The binder covered a patch of a bacterial TetR family transcriptional regulator where loops and neighbouring helices present an arginine, a proline and several hydrophobic side chains, bordered by polar groups. It was a nanobody, and it met this surface with both its CDR loops and its framework. All structures and binding outcomes described here came from computation, not from measurement.

Target sequence: MDREHAVFLLKCHAFVHEDLEHPKMQRGFLGMLRPYNGELVEENFHELMQIIEVLADDLGQPALDREIIACFWSICQLATAWAVYPEGMLRRNGLLTADQEETIEEWIDMISYAVMVLLEGEGQLDEALWGYREYLKRA

Starting nanobody: EVQLVESGGGLVQPGRSLTLSCAASGFTVSLYLMGWYRQAPGKQRELVAAIQGETLIYADSVKGRFTISRDNAKNSIYLQMNSLRPEDTALYYCAAQKKRSPAGYWGQGTQVTVSS

Here is the predicted structure of the unmutated complex.
Amino acid sequence: MDREHAVFLLKCHAFVHEDLEHPKMQRGFLGMLRPYNGELVEENFHELMQIIEVLADDLGQPALDREIIACFWSICQLATAWAVYPEGMLRRNGLLTADQEETIEEWIDMISYAVMVLLEGEGQLDEALWGYREYLKRA
Amino acid sequence: EVQLVESGGGLVQPGRSLTLSCAASGFTVSLYLMGWYRQAPGKQRELVAAIQGETLIYADSVKGRFTISRDNAKNSIYLQMNSLRPEDTALYYCAAQKKRSPAGYWGQGTQVTVSS
């Protein structure tokens, strides 16, 4: 996965690609939650972690790409608001099972942590991905 | 103020048809992801159908039998339910969600009962 493709996929996962009808928009990380059809697609989570790895150098630069930051922020904020907060559309109306609630919260935490470490400018990729690598050992 | 008002539910025999309506106020339905969800007794609420722009999404269990549509002049969406089965018995809810908003809106629901 090269950088240009990673940015394209990131925009799809964050619901910001111009082609709203592109299949990746509807089946991406935010797209799988809106509308929620009963399935959390784990491949979206793994793909986002791969995108973070590819964009790690970008996230560590003094000059940051505003769109990349906005995408990661939107993913974490909107997924939390929809699927984690008690008043969220997926929580308030019982659309998630208890296992799904734990899963989506854990995925958001790992995405958010990795991005935070890289943005701090001193974060190494190993530290950013530590939680994800522990997650992969359990699977 | 945002309101979603469902109507058209009722008791029908298996194999018959019903049309549900959802009238929206306080926002423009064509700018939102509009959807129908249902909840049967003792089950989780589930997606039935959704519409955004020209994109239509259906649950597998209703494909070919149900049709979602939008009337922008009436600021409303509809669910045409054909070949109804007892398994379609549920409280049906209209919902609205803007693409990149944390907020979502629900109606109060309309009951559909499919029974001989």

Residues are numbered sequentially along each chain, not by an antibody scheme. Each round was compared with the parent sequence, meaning the best design up to that point.

Round 1 made the change A95M at the base of the binder's CDR3, where alanine only grazed target M89. The variant ranked about level with the parent sequence and was not kept. Methionine packed against target M89, but contacts elsewhere were both gained and lost, which may have cancelled any benefit.

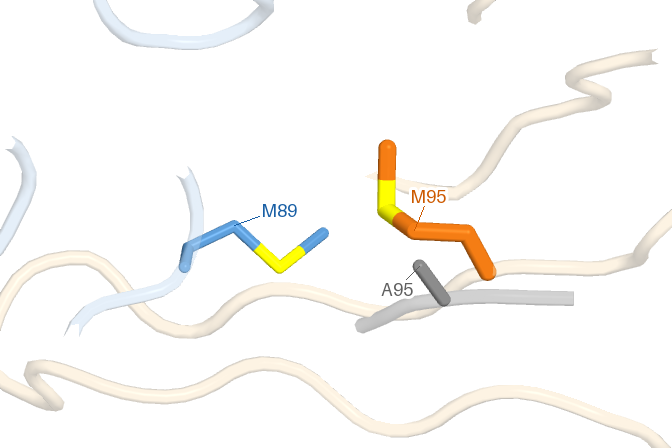
A95M beside target M89, with the old side chain gray, the new one orange and the target blue. Dashes in these pictures mark polar contacts in a single prediction; some don't hold up in repeat predictions, and the text doesn't count them.

Round 2 combined L33K in CDR1 with K99R in CDR3. The leucine had rested on target R34 and P35, and the lysine on target F15 and R34. Predicted affinity decreased sharply, and the pair was dropped. No reliable binding pose emerged. A new positive charge near target R34 may have been repelled, although neither change was tested alone.

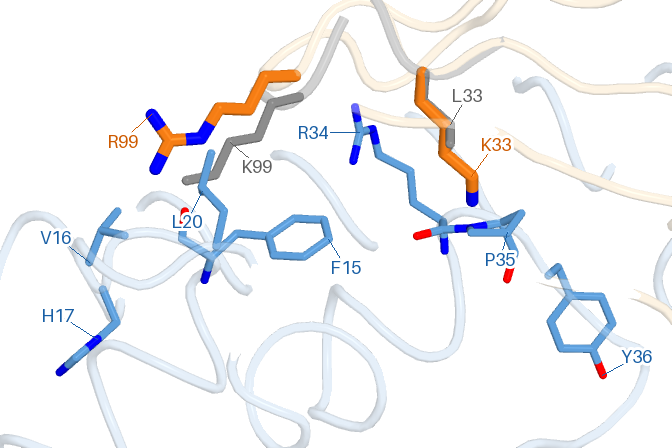
L33K and K99R laid onto the parent's pose, near target F15, R34 and P35.

In round 3, I57V shortened a CDR2 side chain that lay against target P35. The ranking hardly moved, and isoleucine stayed. Valine made no lasting contact with the target, suggesting that this bit of packing contributed little.

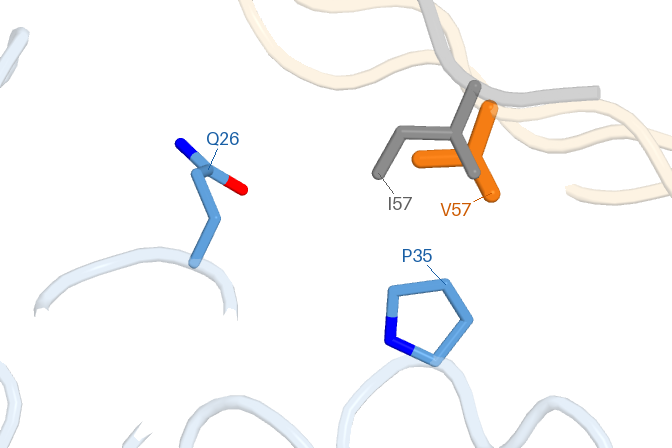
I57V with target Q26 and P35.

Round 4 tried P102W, replacing a CDR3 proline that touched target L78. Predicted affinity was essentially unchanged, so the parent sequence stood. Tryptophan lay against target A81 and Y85, and binder W106 gained a hydrogen bond to target N93. The site apparently had room for a large ring without rewarding it.

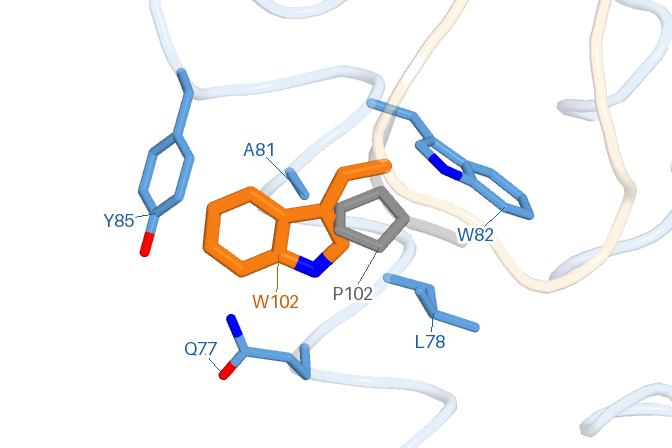
P102W with target L78, A81 and Y85.

Round 5 introduced Q97E in CDR3. The glutamine had packed against target R34 and M89, with a backbone hydrogen bond to that arginine. Predicted affinity increased, and the change was carried forward. Glutamate kept the packing and formed a salt bridge with target R34 in place of the hydrogen bond. Since the two side chains are nearly the same size, the complementary charge was the likely reason.

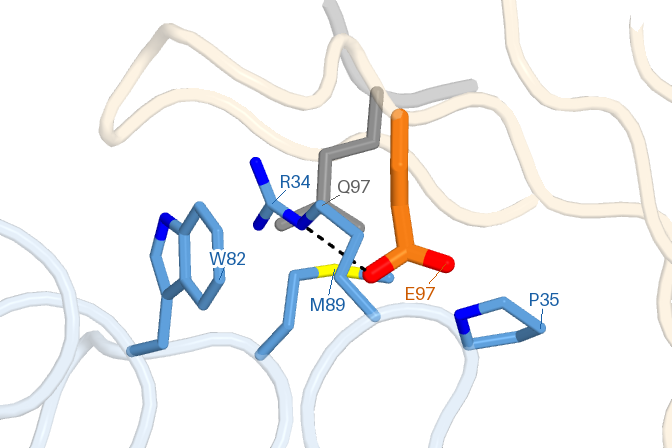
Q97E with target R34, P35, W82 and M89.

Round 6 exchanged that salt-bridging glutamate for tyrosine, E97Y. This variant ranked worse and was set aside. Tyrosine still touched target R34 and M89, but the salt bridge was gone, as was the packing of binder K99 on the arginine. Bulk seemed a poor substitute for charge.

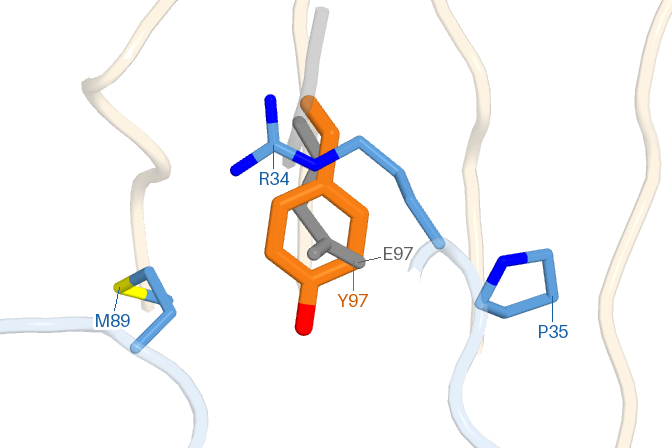
E97Y with target R34, P35 and M89.

Round 7 paired T55L in CDR2 with K99L in CDR3. The threonine had touched and hydrogen-bonded to target Q26, while the lysine lay against target F15 and R34. The pair ranked better, and both changes entered the parent sequence. The leucines preserved the packing, though the hydrogen bond was lost. Removing a positive charge beside target R34 plausibly helped, but the credit could not be divided between the two.

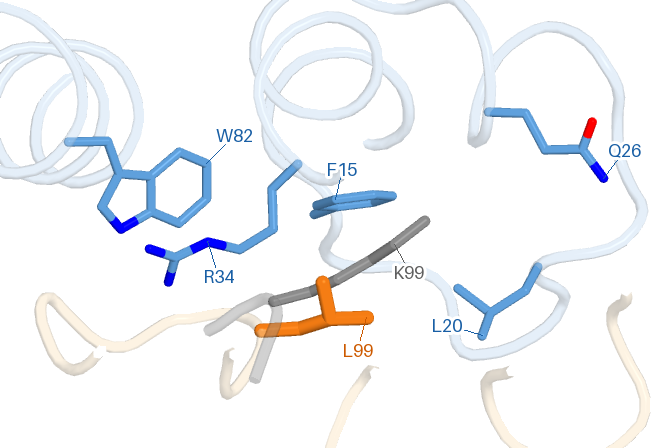
K99L with target F15, L20, Q26 and R34.

Round 8 made two CDR3 changes, R100M and P102F. The arginine had hydrogen-bonded to target S74 and the backbone of target A14 while resting on target F15; the proline by then touched target A81. A large decrease in predicted affinity ruled the variant out, and it could not be placed on the target with confidence. Methionine cannot reproduce arginine's hydrogen bonds, a likely cause, though the phenylalanine may have contributed.

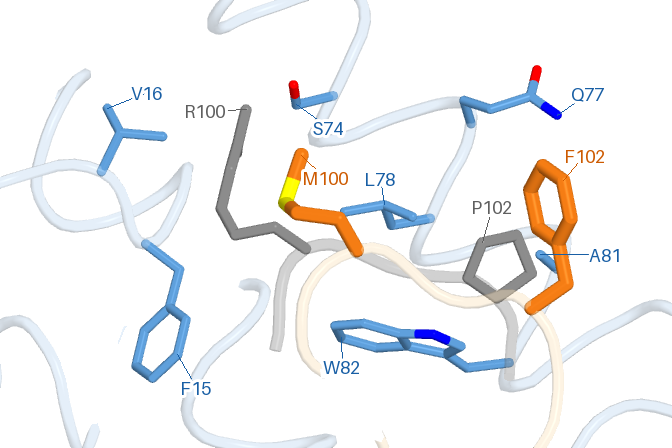
R100M and P102F with target F15, S74, L78 and A81.

In round 9, K98Y replaced a CDR3 lysine whose backbone hydrogen-bonded to target R34. It ranked far worse, so lysine remained. Tyrosine kept that bond, but binder R100 lost its hydrogen bonds to target A14 and S74, and binder R45 lost its packing on target N93. The ring may have shifted the loop, illustrating how a change can act through its neighbours.

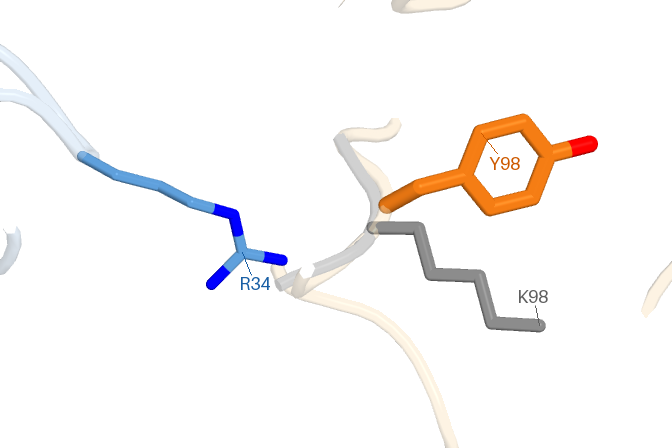
K98Y with target R34.

Round 10 tested Q52F in CDR2. The glutamine had hydrogen-bonded to target R34 in the starting design but had no consistent partner in the parent sequence. Predicted affinity increased, and phenylalanine was kept. Its ring packed against target L20, while binder R100 gained contact with target V16 and binder L99 lost contact with target R34. Covering a hydrophobic side chain from a previously idle position probably explained the gain.

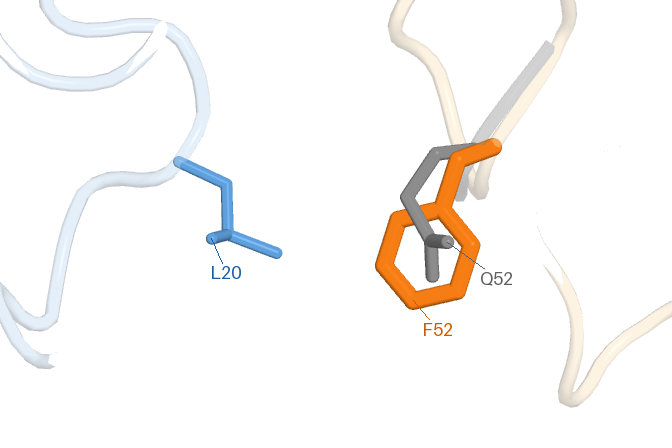
Q52F with target L20.

Round 11 made the single change R100I, removing the arginine that lay on target F15 and V16 and hydrogen-bonded to target A14 and S74. The variant ranked far worse and was discarded. No dependable pose was found. Short, branched and nonpolar, isoleucine presumably supplied neither the reach nor the hydrogen bond donors that suited this site.

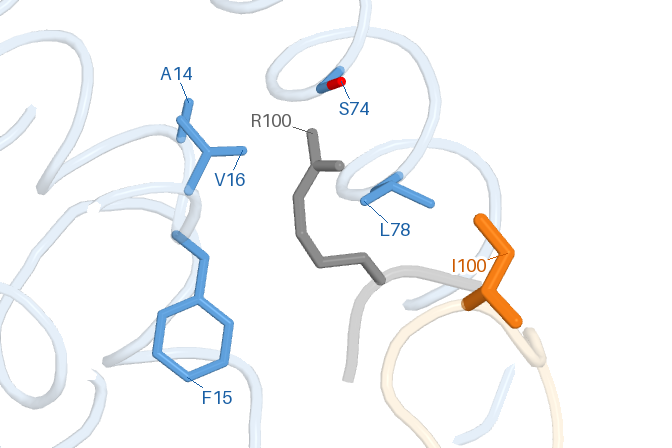
R100I with target A14, F15, V16 and S74.

In round 12, G104D added a side chain where the CDR3 backbone hydrogen-bonded to target R92. Predicted affinity held roughly steady, and glycine was retained. Aspartate formed a salt bridge with target R92 and touched target M89, but binder L99 and W106 lost their packing on target L20 and L95, respectively. Those losses may have offset the new charge pair.

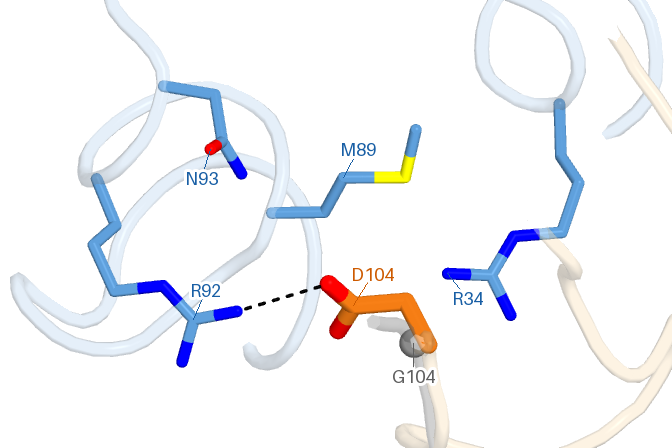
G104D with target R34, M89, R92 and N93.

Round 13 combined E54H in CDR2 with E97W. The first glutamate only brushed target E21, whereas the second held the salt bridge to target R34. Predicted affinity decreased steeply, and neither change was kept. Histidine remained at the fringe, and tryptophan packed on target R34 and M89 without a charge pair. As in round 6, the missing salt bridge was a likely cause, although a cost from E54H could not be excluded.

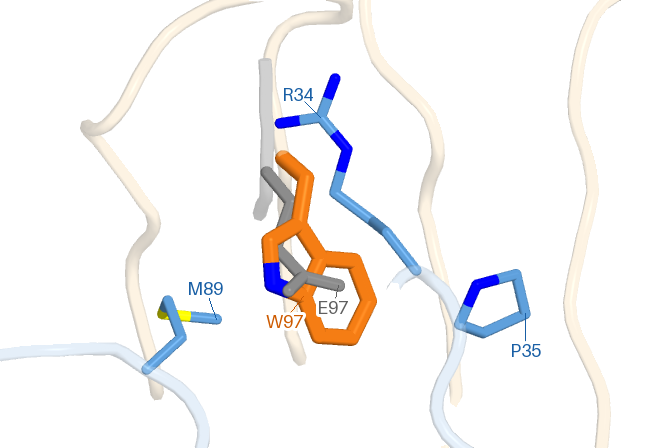
E97W with target R34, P35 and M89.

Round 14 put A96W and P102Y into CDR3, where alanine had scarcely reached target M89 and proline sat against target A81. The pair ranked far worse, leaving the parent sequence in place. Its pose was too uncertain to read contacts from. Because position 102 had tolerated tryptophan earlier, crowding at position 96 was a reasonable but unproven explanation.

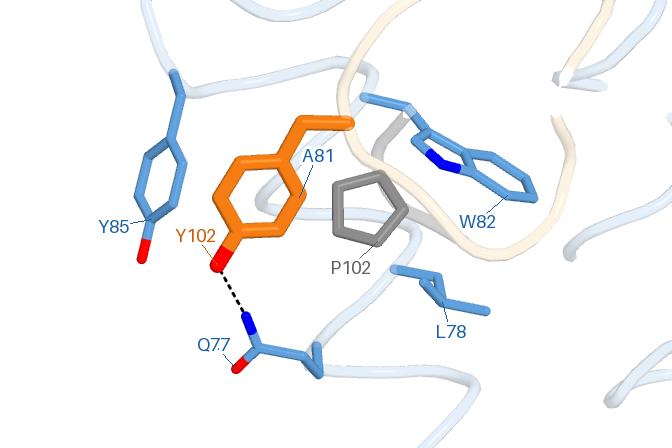
P102Y with target L78, A81, W82 and Y85.

Round 15 joined I57L to E97Y, altering the isoleucine on target P35 and the glutamate paired with target R34. There was a large decrease in predicted affinity, and the variant was rejected. Leucine still touched target P35, and tyrosine spread over target R34, P35 and M89. The lost salt bridge probably mattered again, but the contacts did not explain why the drop exceeded that in round 6.

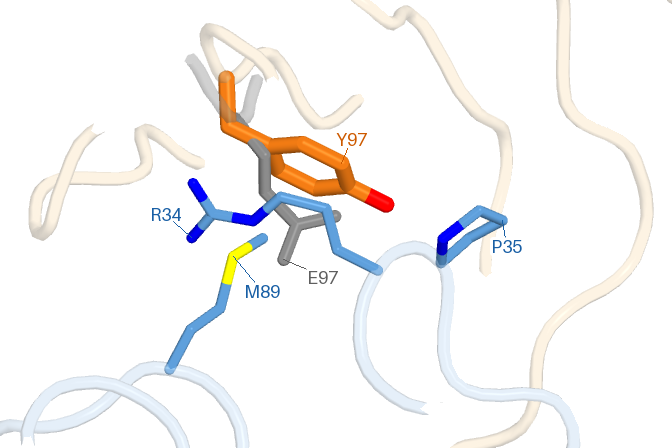
E97Y with target R34, P35 and M89.

The best design overall came from round 10 and carried Q52F, T55L, Q97E and K99L. It ranked far better than the start, and its interface was predicted with confidence.

Its sequence: EVQLVESGGGLVQPGRSLTLSCAASGFTVSLYLMGWYRQAPGKQRELVAAIFGELLIYADSVKGRFTISRDNAKNSIYLQMNSLRPEDTALYYCAAEKLRSPAGYWGQGTQVTVSS

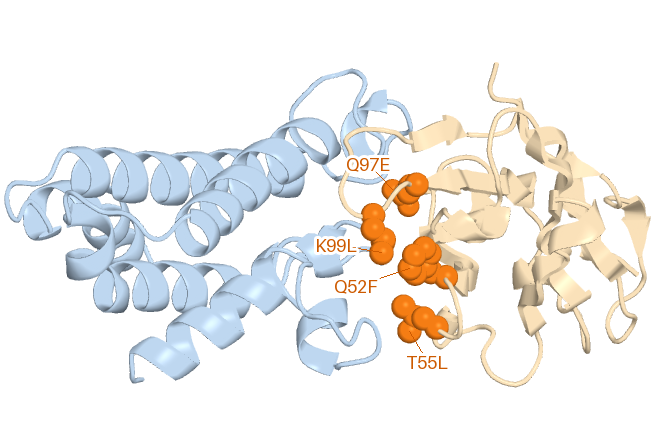
The whole final complex, with the target pale blue, the binder pale orange and side chains that differ from the start as orange spheres.

The predictions favored a binder organized around target R34, with glutamate at position 97 for a salt bridge and CDR3 backbone groups supplying hydrogen bonds. They also favored arginine at binder position 100, reaching target A14 and S74, with lysine kept at 98. Hydrophobic side chains suited the nearby surface: phenylalanine at 52 against target L20 and, tested only together, leucines at 55 and 99. Framework residues Y37, Q44, R45, L47 and W106 completed the modelled interface but were never varied.

Binder positions 57, 95, 102 and 104 each tolerated a single change without benefit. The changes to avoid, by these predictions, were aromatic rings at 97 or 98, nonpolar replacements at 100 and, less certainly, a positive charge at 33 or bulk at 96.